The surface at stake is a mixed one: greasy strands, a glycine-rich stretch of helix, and loops that carry acidic residues. It belongs to an SRPBCC domain-containing protein from Betaproteobacteria bacterium, and the binder is a 64-residue minibinder. Everything below, structures and outcomes alike, is computed; nothing has been measured in a laboratory.

Target sequence: MILARVFDAPRELMWKLWTEREHIGKWWGPKGFTLPGCEMDFRPGGTYRFVMRGPDGLDNPFHGVYREIVRNERIVFTAILDELPGHELLTTVTFADEGGKTKLTVRQTTPPGEAGRGQNQGWSETLARLADLAAEETKHGRRK

Starting binder sequence: MTEEEAEEEAKEAARELLEKMRKRLEKKYKKKGGKDAKELIERILEKIIIFLAFFVPSVYEALQ

The two are predicted to dock like this:
């Protein structure tokens, strides 16, 4: 799967929203999910552990490793859901400057058919929440 | 282990997890009963599947 979206915000802000613990819990996850647990060691080889709470009210812990970090340009990280040990997914996120805006691209392996649609929907919902947060942060930064 | 064998293992693991989650939801909403409980459970499962696709995109094949 490759999903791209242009955000009306500079790369530096989008990078902060992806990489700082205080921001990740505000936008991470599909609609109806929250992130009550967020621990991260954001450096190459660093680990992270998130707890995502679903609409069923149950916590879904997952963890991973940051494999590559190029400041303001690229993050490569792994993800393993604790309930599905041994099933690792690799995600690549890129941040490209587009005239003061940011083109953000998410890349994961996508199976054909309905599976690709569902993965696309999950990331689309997640990135829409990110866009709302970026717009709010831009308003605060511009006024301050 | 081959890439094909790993994919099939991931699908089976996802199928088992979805069934576990469905059974938990059915138990949680057992007293609500009837058509309303079934509709609520399916809506929640749709959201859970979207979440699982972040880890096991083949989860949608496991539903077939």
């Amino acid at each position: 799967m490759i999903l791209a979206r242009v955000f009306d915000a500079p790369r530096e802000l989008m990078w902060k929203l992806w990489t700082e613990r205080e921001h990740i819990g505000k936008w991470w996850g599909p609609k109806g999910f929250t992130l009550p647990g967020c621990e991260m060691d954001f450096r190459p080889g660093g680990t992270y552990r998130f707890v995502m709470r679903g609409p069923d009210g149950l916590d879904n812990p997952f963890h991973g490793v940051y494999r590559e970090i190029v400041r303001n340009e690229r993050i490569v990280f792994t993800a393993i859901l604790d309930e599905l040990p041994g099933h690792e997914l690799l995600t690549t996120v890129t941040f490209a400057d587009e005239g003061g805006k940011t083109k953000l691209t998410v890349r994961q392996t996508t199976p054909p058919g309905e599976a690709g649609r569902g993965q696309n929907q999950g990331w689309s919902e997640t990135l829409a929440r990110l866009a709302d947060l970026a717009a709010e942060e831009t308003k605060h930064g511009r006024r301050k | 282990m081959t890439e094909e064998e790993a994919e099939e293992e991931a699908k089976e693991a996802a199928r088992e997890l979805l069934e576990k989650m469905r059974k938990r939801l059915e138990k949680k909403y057992k007293k609500k009963g009837g058509k309303d409980a079934k509709e609520l459970i399916e809506r929640i499962l749709e959201k859970i599947i979207i979440f699982l696709a972040f880890f096991v995109p083949s989860v949608y094949e496991a539903l077939q």

In the starting model, the binder's helix 2 lies along the greasy part of the target. Phe51 and Phe55 meet Phe62, Leu81 and their neighbours, while Phe54 reaches Pro30, Gly122 and Trp123. Helix 1 runs past the acidic residues: Lys20 pairs with Glu83, and Lys28 bonds to the backbone of Asp56. Helix 3 adds Pro57 and Tyr60 at the edge. Each trial below changes the running best, which is the starting design at first and is replaced only when a trial is predicted to do better.

## Trial 1: K28V/F55L

Is K28V/F55L predicted to weaken or strengthen the binder's grip on the target? To weaken it, so the starting design remains the running best. Lys28, on helix 1, hydrogen-bonds to the backbone of the target's Asp56, and Phe55, on helix 2, sits against Phe62, Ala79, Ile80 and Leu81. With both swaps in place, the model no longer settles on a reliable position for either new side chain. Valine has no polar group with which to replace the lysine's bond, which probably contributes, though the two swaps are not separated.

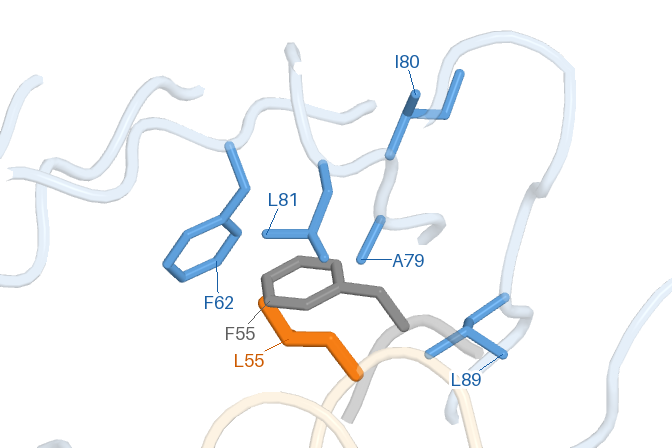
Close-up of F55L, old side chain gray and new one orange, with the target's Phe62, Ala79, Ile80, Leu81 and Leu89 in blue. Each close-up shows one of several predicted models, with close polar atoms joined by dashes; the text follows the consensus of the predictions, so the two can differ.

## Trial 2: A13Y/P57K

Does A13Y/P57K leave the target bound more firmly than the running best does? No, less firmly, according to the prediction, and the running best stays. Ala13, on helix 1, rests on the target's His87; Pro57, at helix 3, rests on Leu89 and Pro111. Neither replacement can be placed with confidence. Lysine brings a positive charge to a spot lined by nonpolar Leu89 and Pro111, a likely mismatch, but the tyrosine may share the blame.

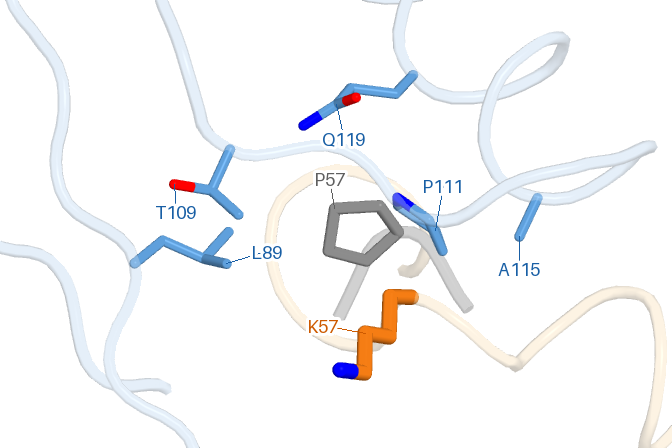
Close-up of P57K with the target's Leu89, Thr109, Pro111, Ala115 and Gln119.

## Trial 3: K20S

What is the predicted effect of K20S on complex formation with the target? Complex formation is predicted to be disfavoured, and the swap is not carried forward. Lys20, on helix 1, forms a salt bridge with the target's Glu83. The new serine has no dependable modelled position. Serine is short and uncharged, so it cannot rebuild that ion pair, and here no second swap clouds the reading.

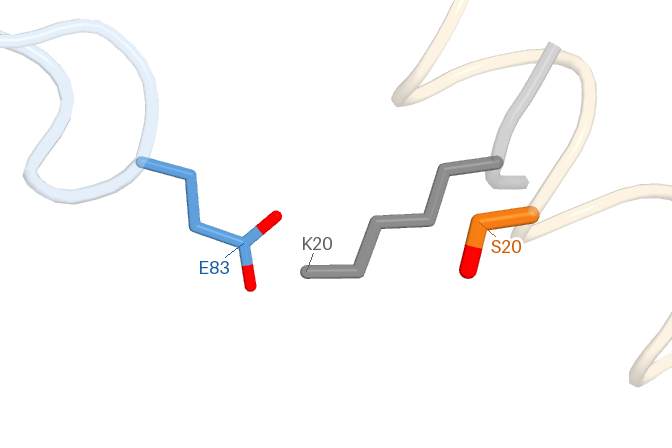
Close-up of K20S with the target's Glu83.

## Trial 4: L18V

Does predicted binding survive L18V intact? Yes, and it improves, so Val18 joins the running best. Position 18 is on helix 1, and neither the old leucine nor the new valine has a lasting contact with the target. The one recorded gain is elsewhere: the binder's Ala53, on helix 2, now rests on the target's Gly118. That is a small change, and the contacts do not really explain the improvement.

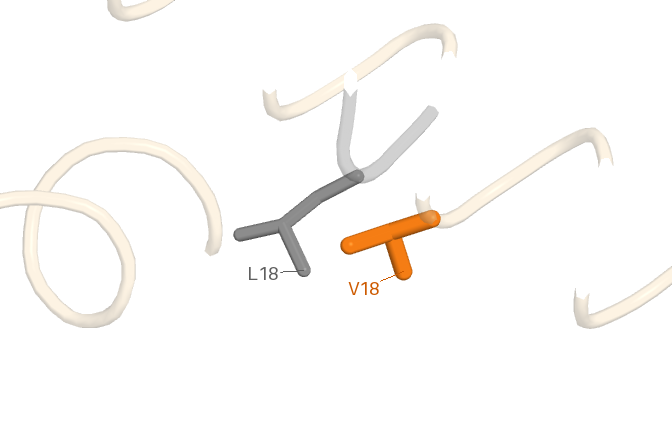
Close-up of L18V, with no target residue close enough to be drawn.

## Trial 5: A13Q/F51L

Is A13Q/F51L predicted to strengthen the grip on the target, or to weaken it? It weakens it, and the running best is kept. Ala13 now makes only a slight contact with the target's Leu84, whereas Phe51, on helix 2, is surrounded by Phe33, Met52, Asn60 and Leu81. Neither new side chain is positioned reliably. Leucine is smaller than phenylalanine and lacks its aromatic ring, so it probably fills this greasy site less well; the glutamine's share is unknown.

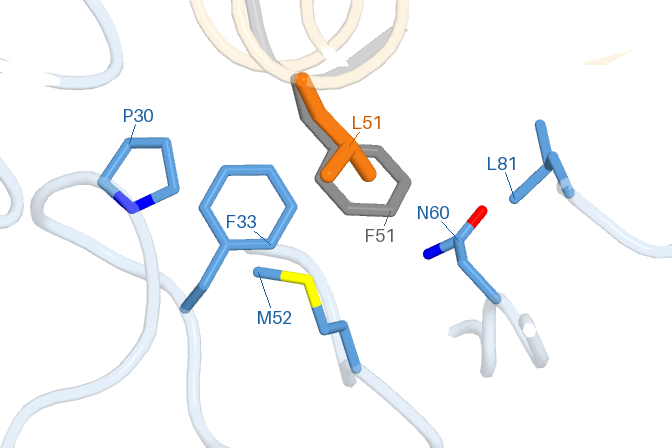
Close-up of F51L with the target's Pro30, Phe33, Met52, Asn60 and Leu81.

## Trial 6: L17H/A53F

Would L17H/A53F hold the target more firmly than the running best? No, far less firmly by prediction, and both swaps are dropped. Leu17, on helix 1, lies against the target's Glu83, and Ala53, on helix 2, lies against Gly118. The model gives no trustworthy placement for the histidine or the phenylalanine. Phenylalanine is far bulkier than alanine and may crowd the surface at Gly118, but the pair cannot be untangled.

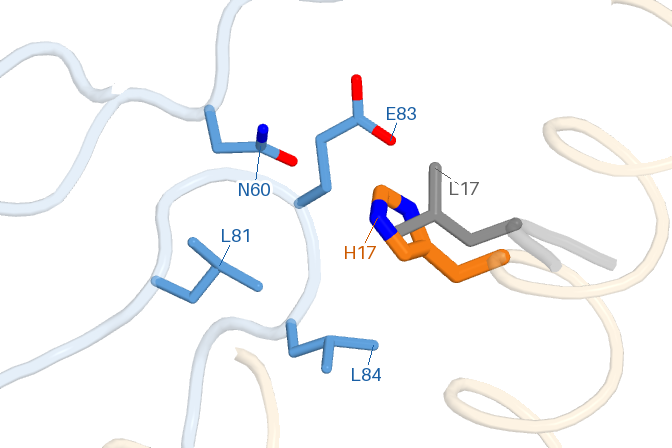
Close-up of L17H with the target's Asn60, Leu81, Glu83 and Leu84.

## Trial 7: L17A/R24A

What does L17A/R24A do to predicted complex formation? It is disfavoured, and the running best does not change. Both positions are on helix 1. Leu17 rests on the target's Glu83, while Arg24 makes light contact with Asp56, Gly57 and Leu58. Neither alanine ends up with a dependable position. Together the swaps remove a greasy side chain and a positive charge near acidic Asp56, and either loss could matter.

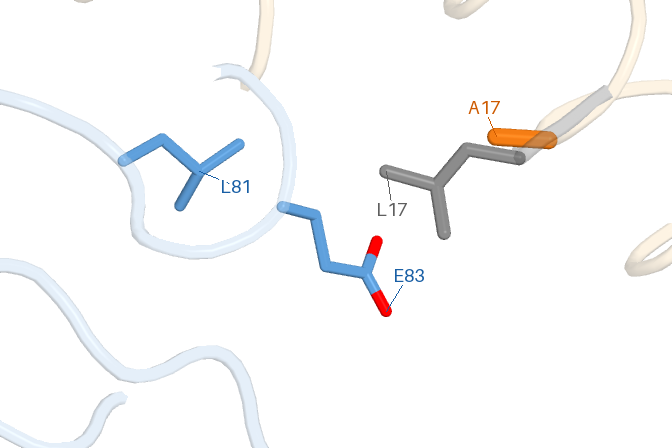
Close-up of L17A with the target's Leu81 and Glu83.

## Trial 8: V56F/A62V

Does predicted binding come through V56F/A62V intact? No, it weakens, and the swaps are left behind. Val56, in the loop between helices 2 and 3, sits against the target's Leu84; Ala62, on helix 3, has no lasting target contact. Afterwards, neither position can be modelled with confidence. Phenylalanine is much larger than valine and may not fit beside Leu84, though A62V could also play a part.

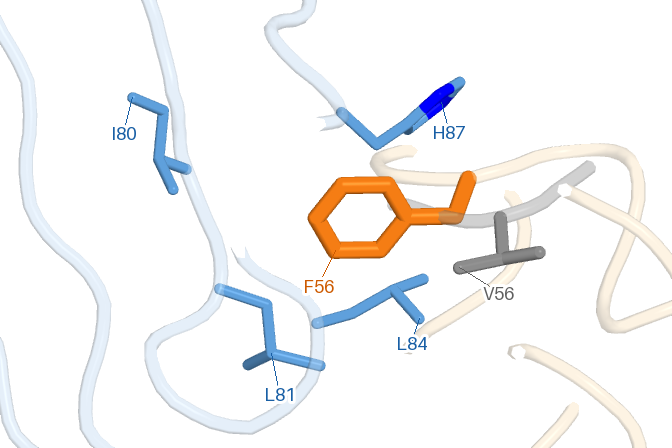
Close-up of V56F with the target's Ile80, Leu81, Leu84 and His87.

## Trial 9: M21Q/I50V

Is M21Q/I50V expected to weaken the binder's grip or to strengthen it? To strengthen it, and both swaps enter the running best. Met21, on helix 1, rests on the target's Leu58; Gln21 only grazes it. On helix 2, Val50 keeps the contacts of Ile50 with Pro30 and Gln121. Meanwhile the binder's Arg24 and Lys28 both form salt bridges with the target's Asp56. Those new pairings of opposite charge may account for the gain, but the trial does not say which swap brings them.

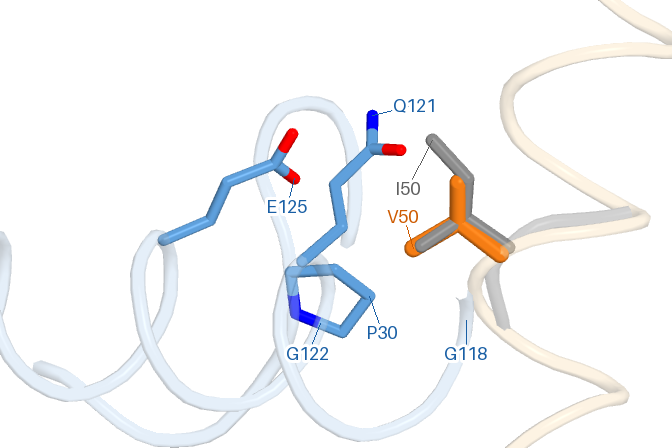
Close-up of I50V with the target's Pro30, Gly118, Gln121, Gly122 and Glu125.

## Trial 10: Q21H/F55M

Does Q21H/F55M give a firmer predicted hold than the running best? No, a less firm one, so Gln21 and Phe55 stay. His21 makes slight contact with the target's Leu58 and Asn60, much as Gln21 does with Leu58. Met55 keeps Phe62 but gives up Ala79, Ile80 and Leu81. Elsewhere, Arg24 and Lys28 lose their salt bridges with Asp56, and Pro57 leaves Pro111. The lost charge pairing is a plausible cause, alongside the thinner packing at position 55.

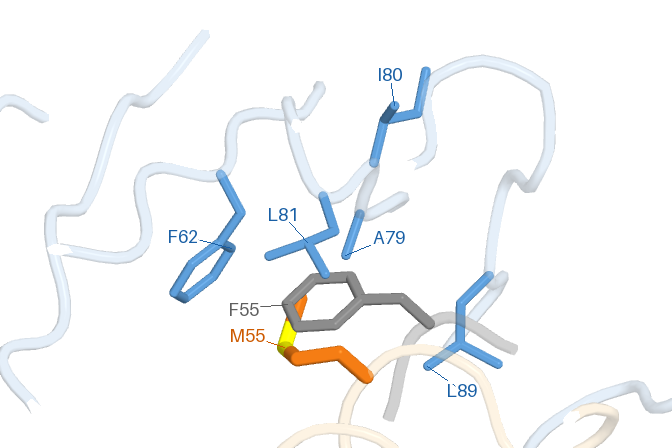
Close-up of F55M with the target's Phe62, Ala79, Ile80, Leu81 and Leu89.

## Trial 11: F54I/F55V

What is the predicted outcome of F54I/F55V for the complex? Formation is strongly disfavoured, and the running best stands. Ile54 still meets the target's Pro30, Gly122 and Trp123, adds Gln119, and makes a backbone hydrogen bond to Gln108. Val55, however, keeps only Leu81 of the four residues Phe55 touches. Ile44 and Phe51 gain some packing, while Leu17 loses Leu84 and the salt bridges of Lys20 with Glu83 and Arg24 with Asp56 disappear. Two smaller, non-aromatic side chains probably cover this greasy surface less fully.

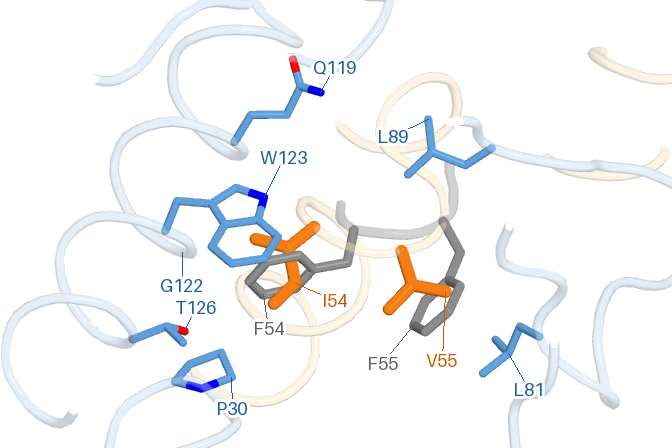
Close-up of F54I and F55V with the target's Pro30, Leu81, Leu89, Gln119, Gly122, Trp123 and Thr126.

## Trial 12: F55L

Does predicted binding survive F55L on its own? No, it weakens by a wide margin, and Phe55 is retained. Leu55 holds on to the target's Phe62 but lets go of Ala79, Ile80 and Leu81. Phe54 gains Trp28 and Thr126, and Val56 gains Leu84, yet Lys28 loses its salt bridge with Asp56. In this version of the binder, the smaller leucine probably leaves too little packing, and the missing ion pair may add to the cost.

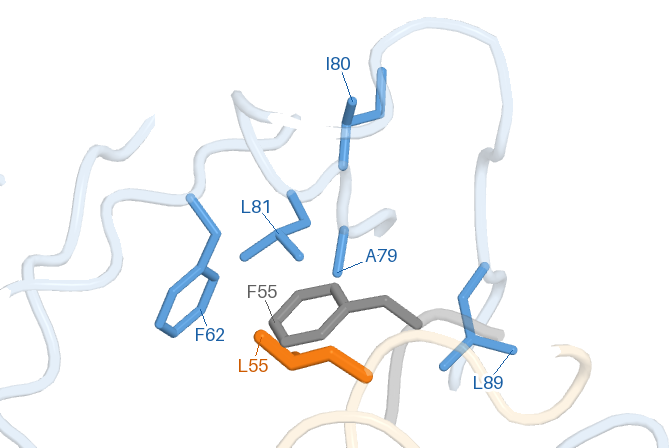
Close-up of F55L with the target's Phe62, Ala79, Ile80, Leu81 and Leu89.

## Trial 13: A53R/Y60D

Is the predicted grip weaker or stronger with A53R/Y60D? Weaker, so neither swap is kept. Arg53 looks productive: it stays against the target's Gly118, hydrogen-bonds to that residue's backbone, and adds a bond to Gln121. Tyr60, on helix 3, rests on Arg117 and Gly118, whereas Asp60 only brushes Gly118. Losing the large aromatic side chain may outweigh the new polar bonds, but the two effects are not measured apart.

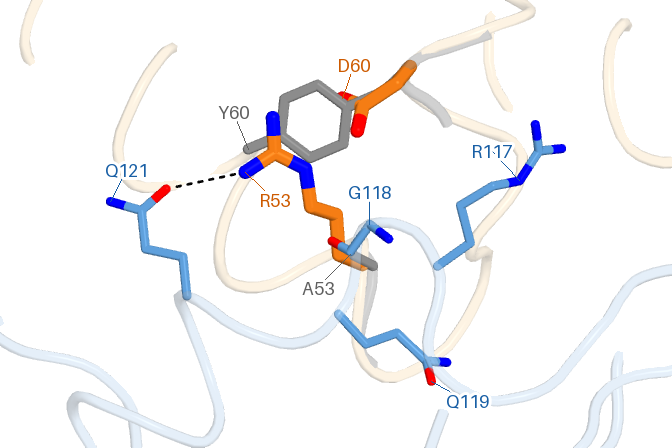
Close-up of A53R and Y60D with the target's Arg117, Gly118, Gln119 and Gln121.

## Trial 14: K47R/F54M

Is the target predicted to be held more firmly with K47R/F54M than in the running best? Yes, more firmly, and both swaps are carried forward. On helix 2, Lys47 rests on the target's Pro55; Arg47 keeps that contact, hydrogen-bonds to the backbone of Lys31, and forms a salt bridge with Glu125. Met54 keeps Pro30, Gly122 and Trp123, adds Thr126, and makes a backbone hydrogen bond to Gln108. Phe55 loses Ile80 and Pro57 loses Pro111, while Ala13 gains His87 and Phe51 gains Pro30. The new ion pair with Glu125 is a likely contributor, though the swaps come together.

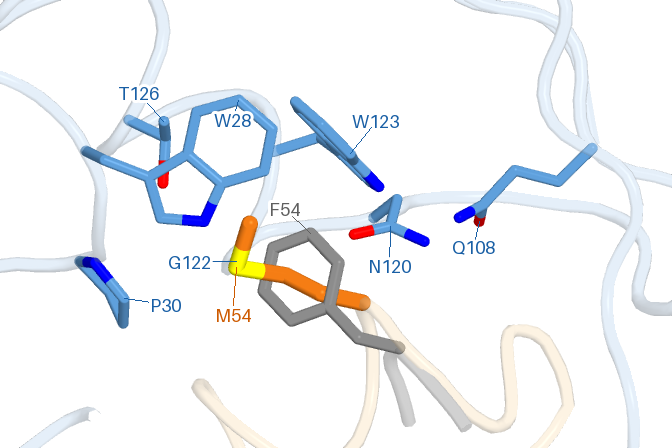
Close-up of F54M with the target's Trp28, Pro30, Gln108, Asn120, Gly122, Trp123 and Thr126.

## Trial 15: I48G

What happens to predicted complex formation with I48G? It is disfavoured, and Ile48 remains. At this helix 2 position, both isoleucine and glycine make only a faint contact with the target's Phe33, so the local contact explains nothing. Elsewhere Leu25, Phe51 and Leu52 each gain a greasy neighbour, while Arg24 loses its salt bridge with Asp56 and Arg47 leaves Pro55. The lost ion pair may be part of the reason.

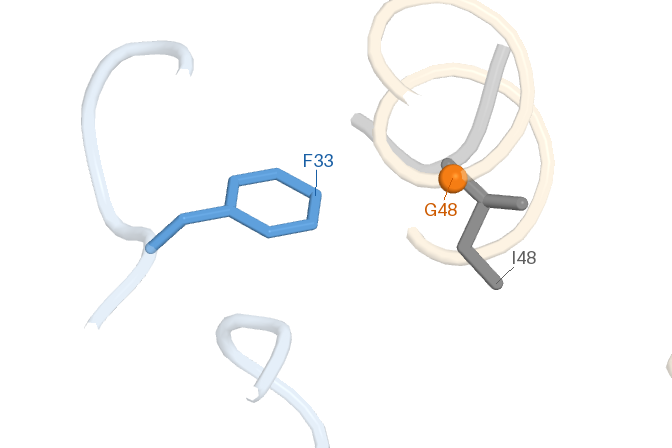
Close-up of I48G with the target's Phe33.

## Trial 16: L25F/S58A

Does predicted binding stay intact through L25F/S58A? No, it weakens greatly, and the running best is unchanged. Phe25, on helix 1, lies against the target's Asp56 just as Leu25 does. On helix 3, a slight contact moves from Gly116 with Ser58 to Ala115 with Ala58. Pro57 regains Pro111, but Lys28 loses its salt bridge with Asp56. That lost pairing may hurt, yet the contacts do not fully explain so large a drop.

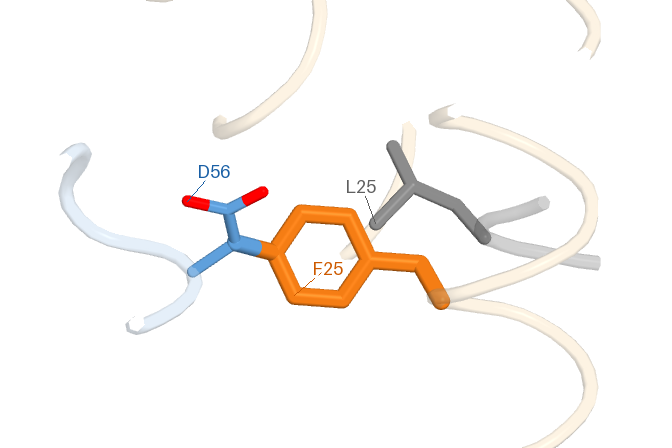
Close-up of L25F with the target's Asp56.

## Trial 17: K28H/F55L

Is K28H/F55L predicted to strengthen or weaken the grip on the target? To strengthen it, and both swaps join the running best. Lys28 has a salt bridge with Asp56 and a hydrogen bond to its backbone; His28 keeps the backbone bond and rests on Leu58. Leu55 again retains only Phe62, giving up Ala79 and Leu81. Glu7 gains Pro112, Ala13 gains Leu84, and Leu17 trades Leu84 for Leu81, while Lys20 loses its salt bridge with Glu83 and Arg47 leaves Pro55. Histidine's polar ring, able to bond and pack at once, may help. Why Leu55 is tolerated here, after costing so much alone in trial 12, is not clear; the binder around it has changed.

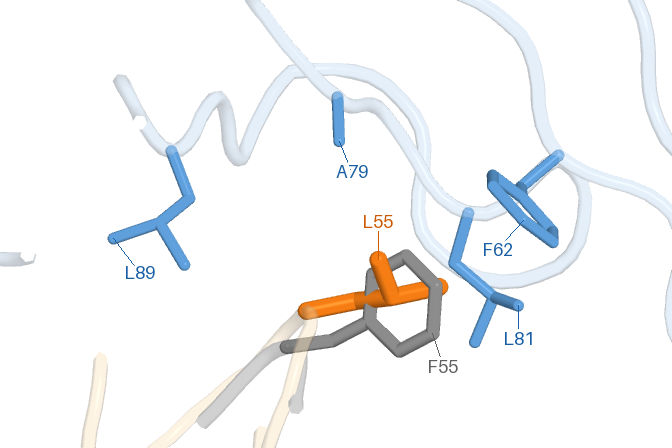
Close-up of F55L with the target's Phe62, Ala79, Leu81 and Leu89.

## Trial 18: A13T/L17W

Does A13T/L17W bind the target more firmly than the running best, by prediction? No, far less firmly, and neither swap is kept. Thr13 makes only slight contact with the target's Leu84 and His87. Trp17 meets Leu81 and Leu84 and hydrogen-bonds to Glu83. Lys20 and Arg24 gain salt bridges with Glu83, and Arg47 returns to Pro55, but Arg24 gives up its salt bridge with Asp56 and its bond to Asn60, and Glu7 leaves Pro112. Tryptophan is much larger than leucine and may disturb its neighbours, though the threonine is not ruled out.

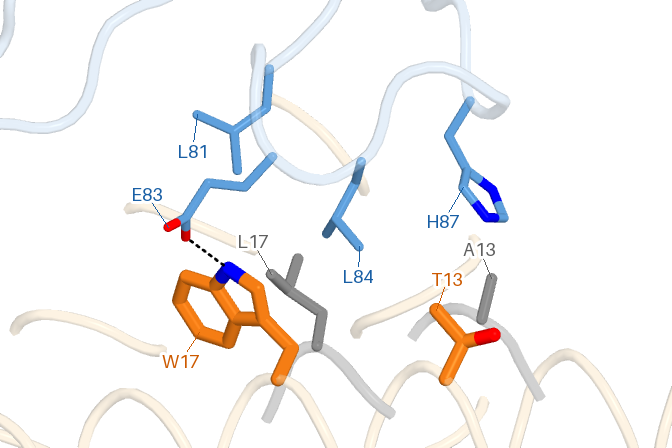
Close-up of L17W and A13T with the target's Leu81, Glu83, Leu84 and His87.

## What this target wants

The overall best is the design from trial 17, predicted to be far better than the start. It carries L18V, M21Q, K28H, K47R, I50V, F54M and F55L.

Final binder sequence: MTEEEAEEEAKEAARELVEKQRKRLEKHYKKKGGKDAKELIERILERIIVFLAMLVPSVYEALQ

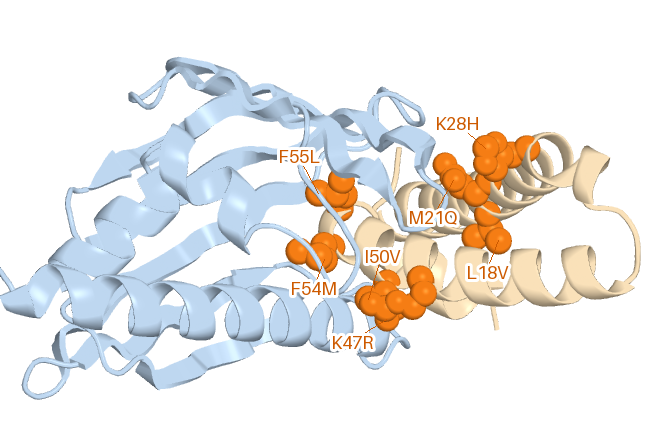
The whole final complex, target pale blue and binder pale orange, with the side chains that differ from the start shown as orange spheres.

The predictions favor a greasy helix 2. Phe51 sits among Pro30, Phe33, Met52, Asn60 and Phe62, and its one replacement, leucine, loses in company with A13Q. Position 54 does well with a large, nonpolar methionine beside Trp28, Pro30, Gly122 and Trp123. Position 55 depends on its surroundings: leucine fails alone in one version and belongs to the best design in another, so no fixed rule follows. Valine suits position 50, and Arg47 suits the site near Glu125.

Helix 1 should answer the target's acidic residues. Arg24 pairs with Asp56, a polar histidine at 28 bonds to that residue's backbone, and Lys20 lies beside Glu83, where serine loses on its own. Leucine remains the best choice seen at 17, and alanine at 13, although every alternative at either position arrives with a second swap.

At the edges, the predictions favor keeping Ala53 small against Gly118, Val56 beside Leu84, Pro57 on its nonpolar patch and Tyr60 on Arg117 and Gly118. What to avoid, with the doubt that paired swaps leave, is charge at 57, bulk at 53 or 56, and the loss of the aromatic ring at 60. Glycine at 48 is also best avoided: it loses alone, even though its own contact hardly changes.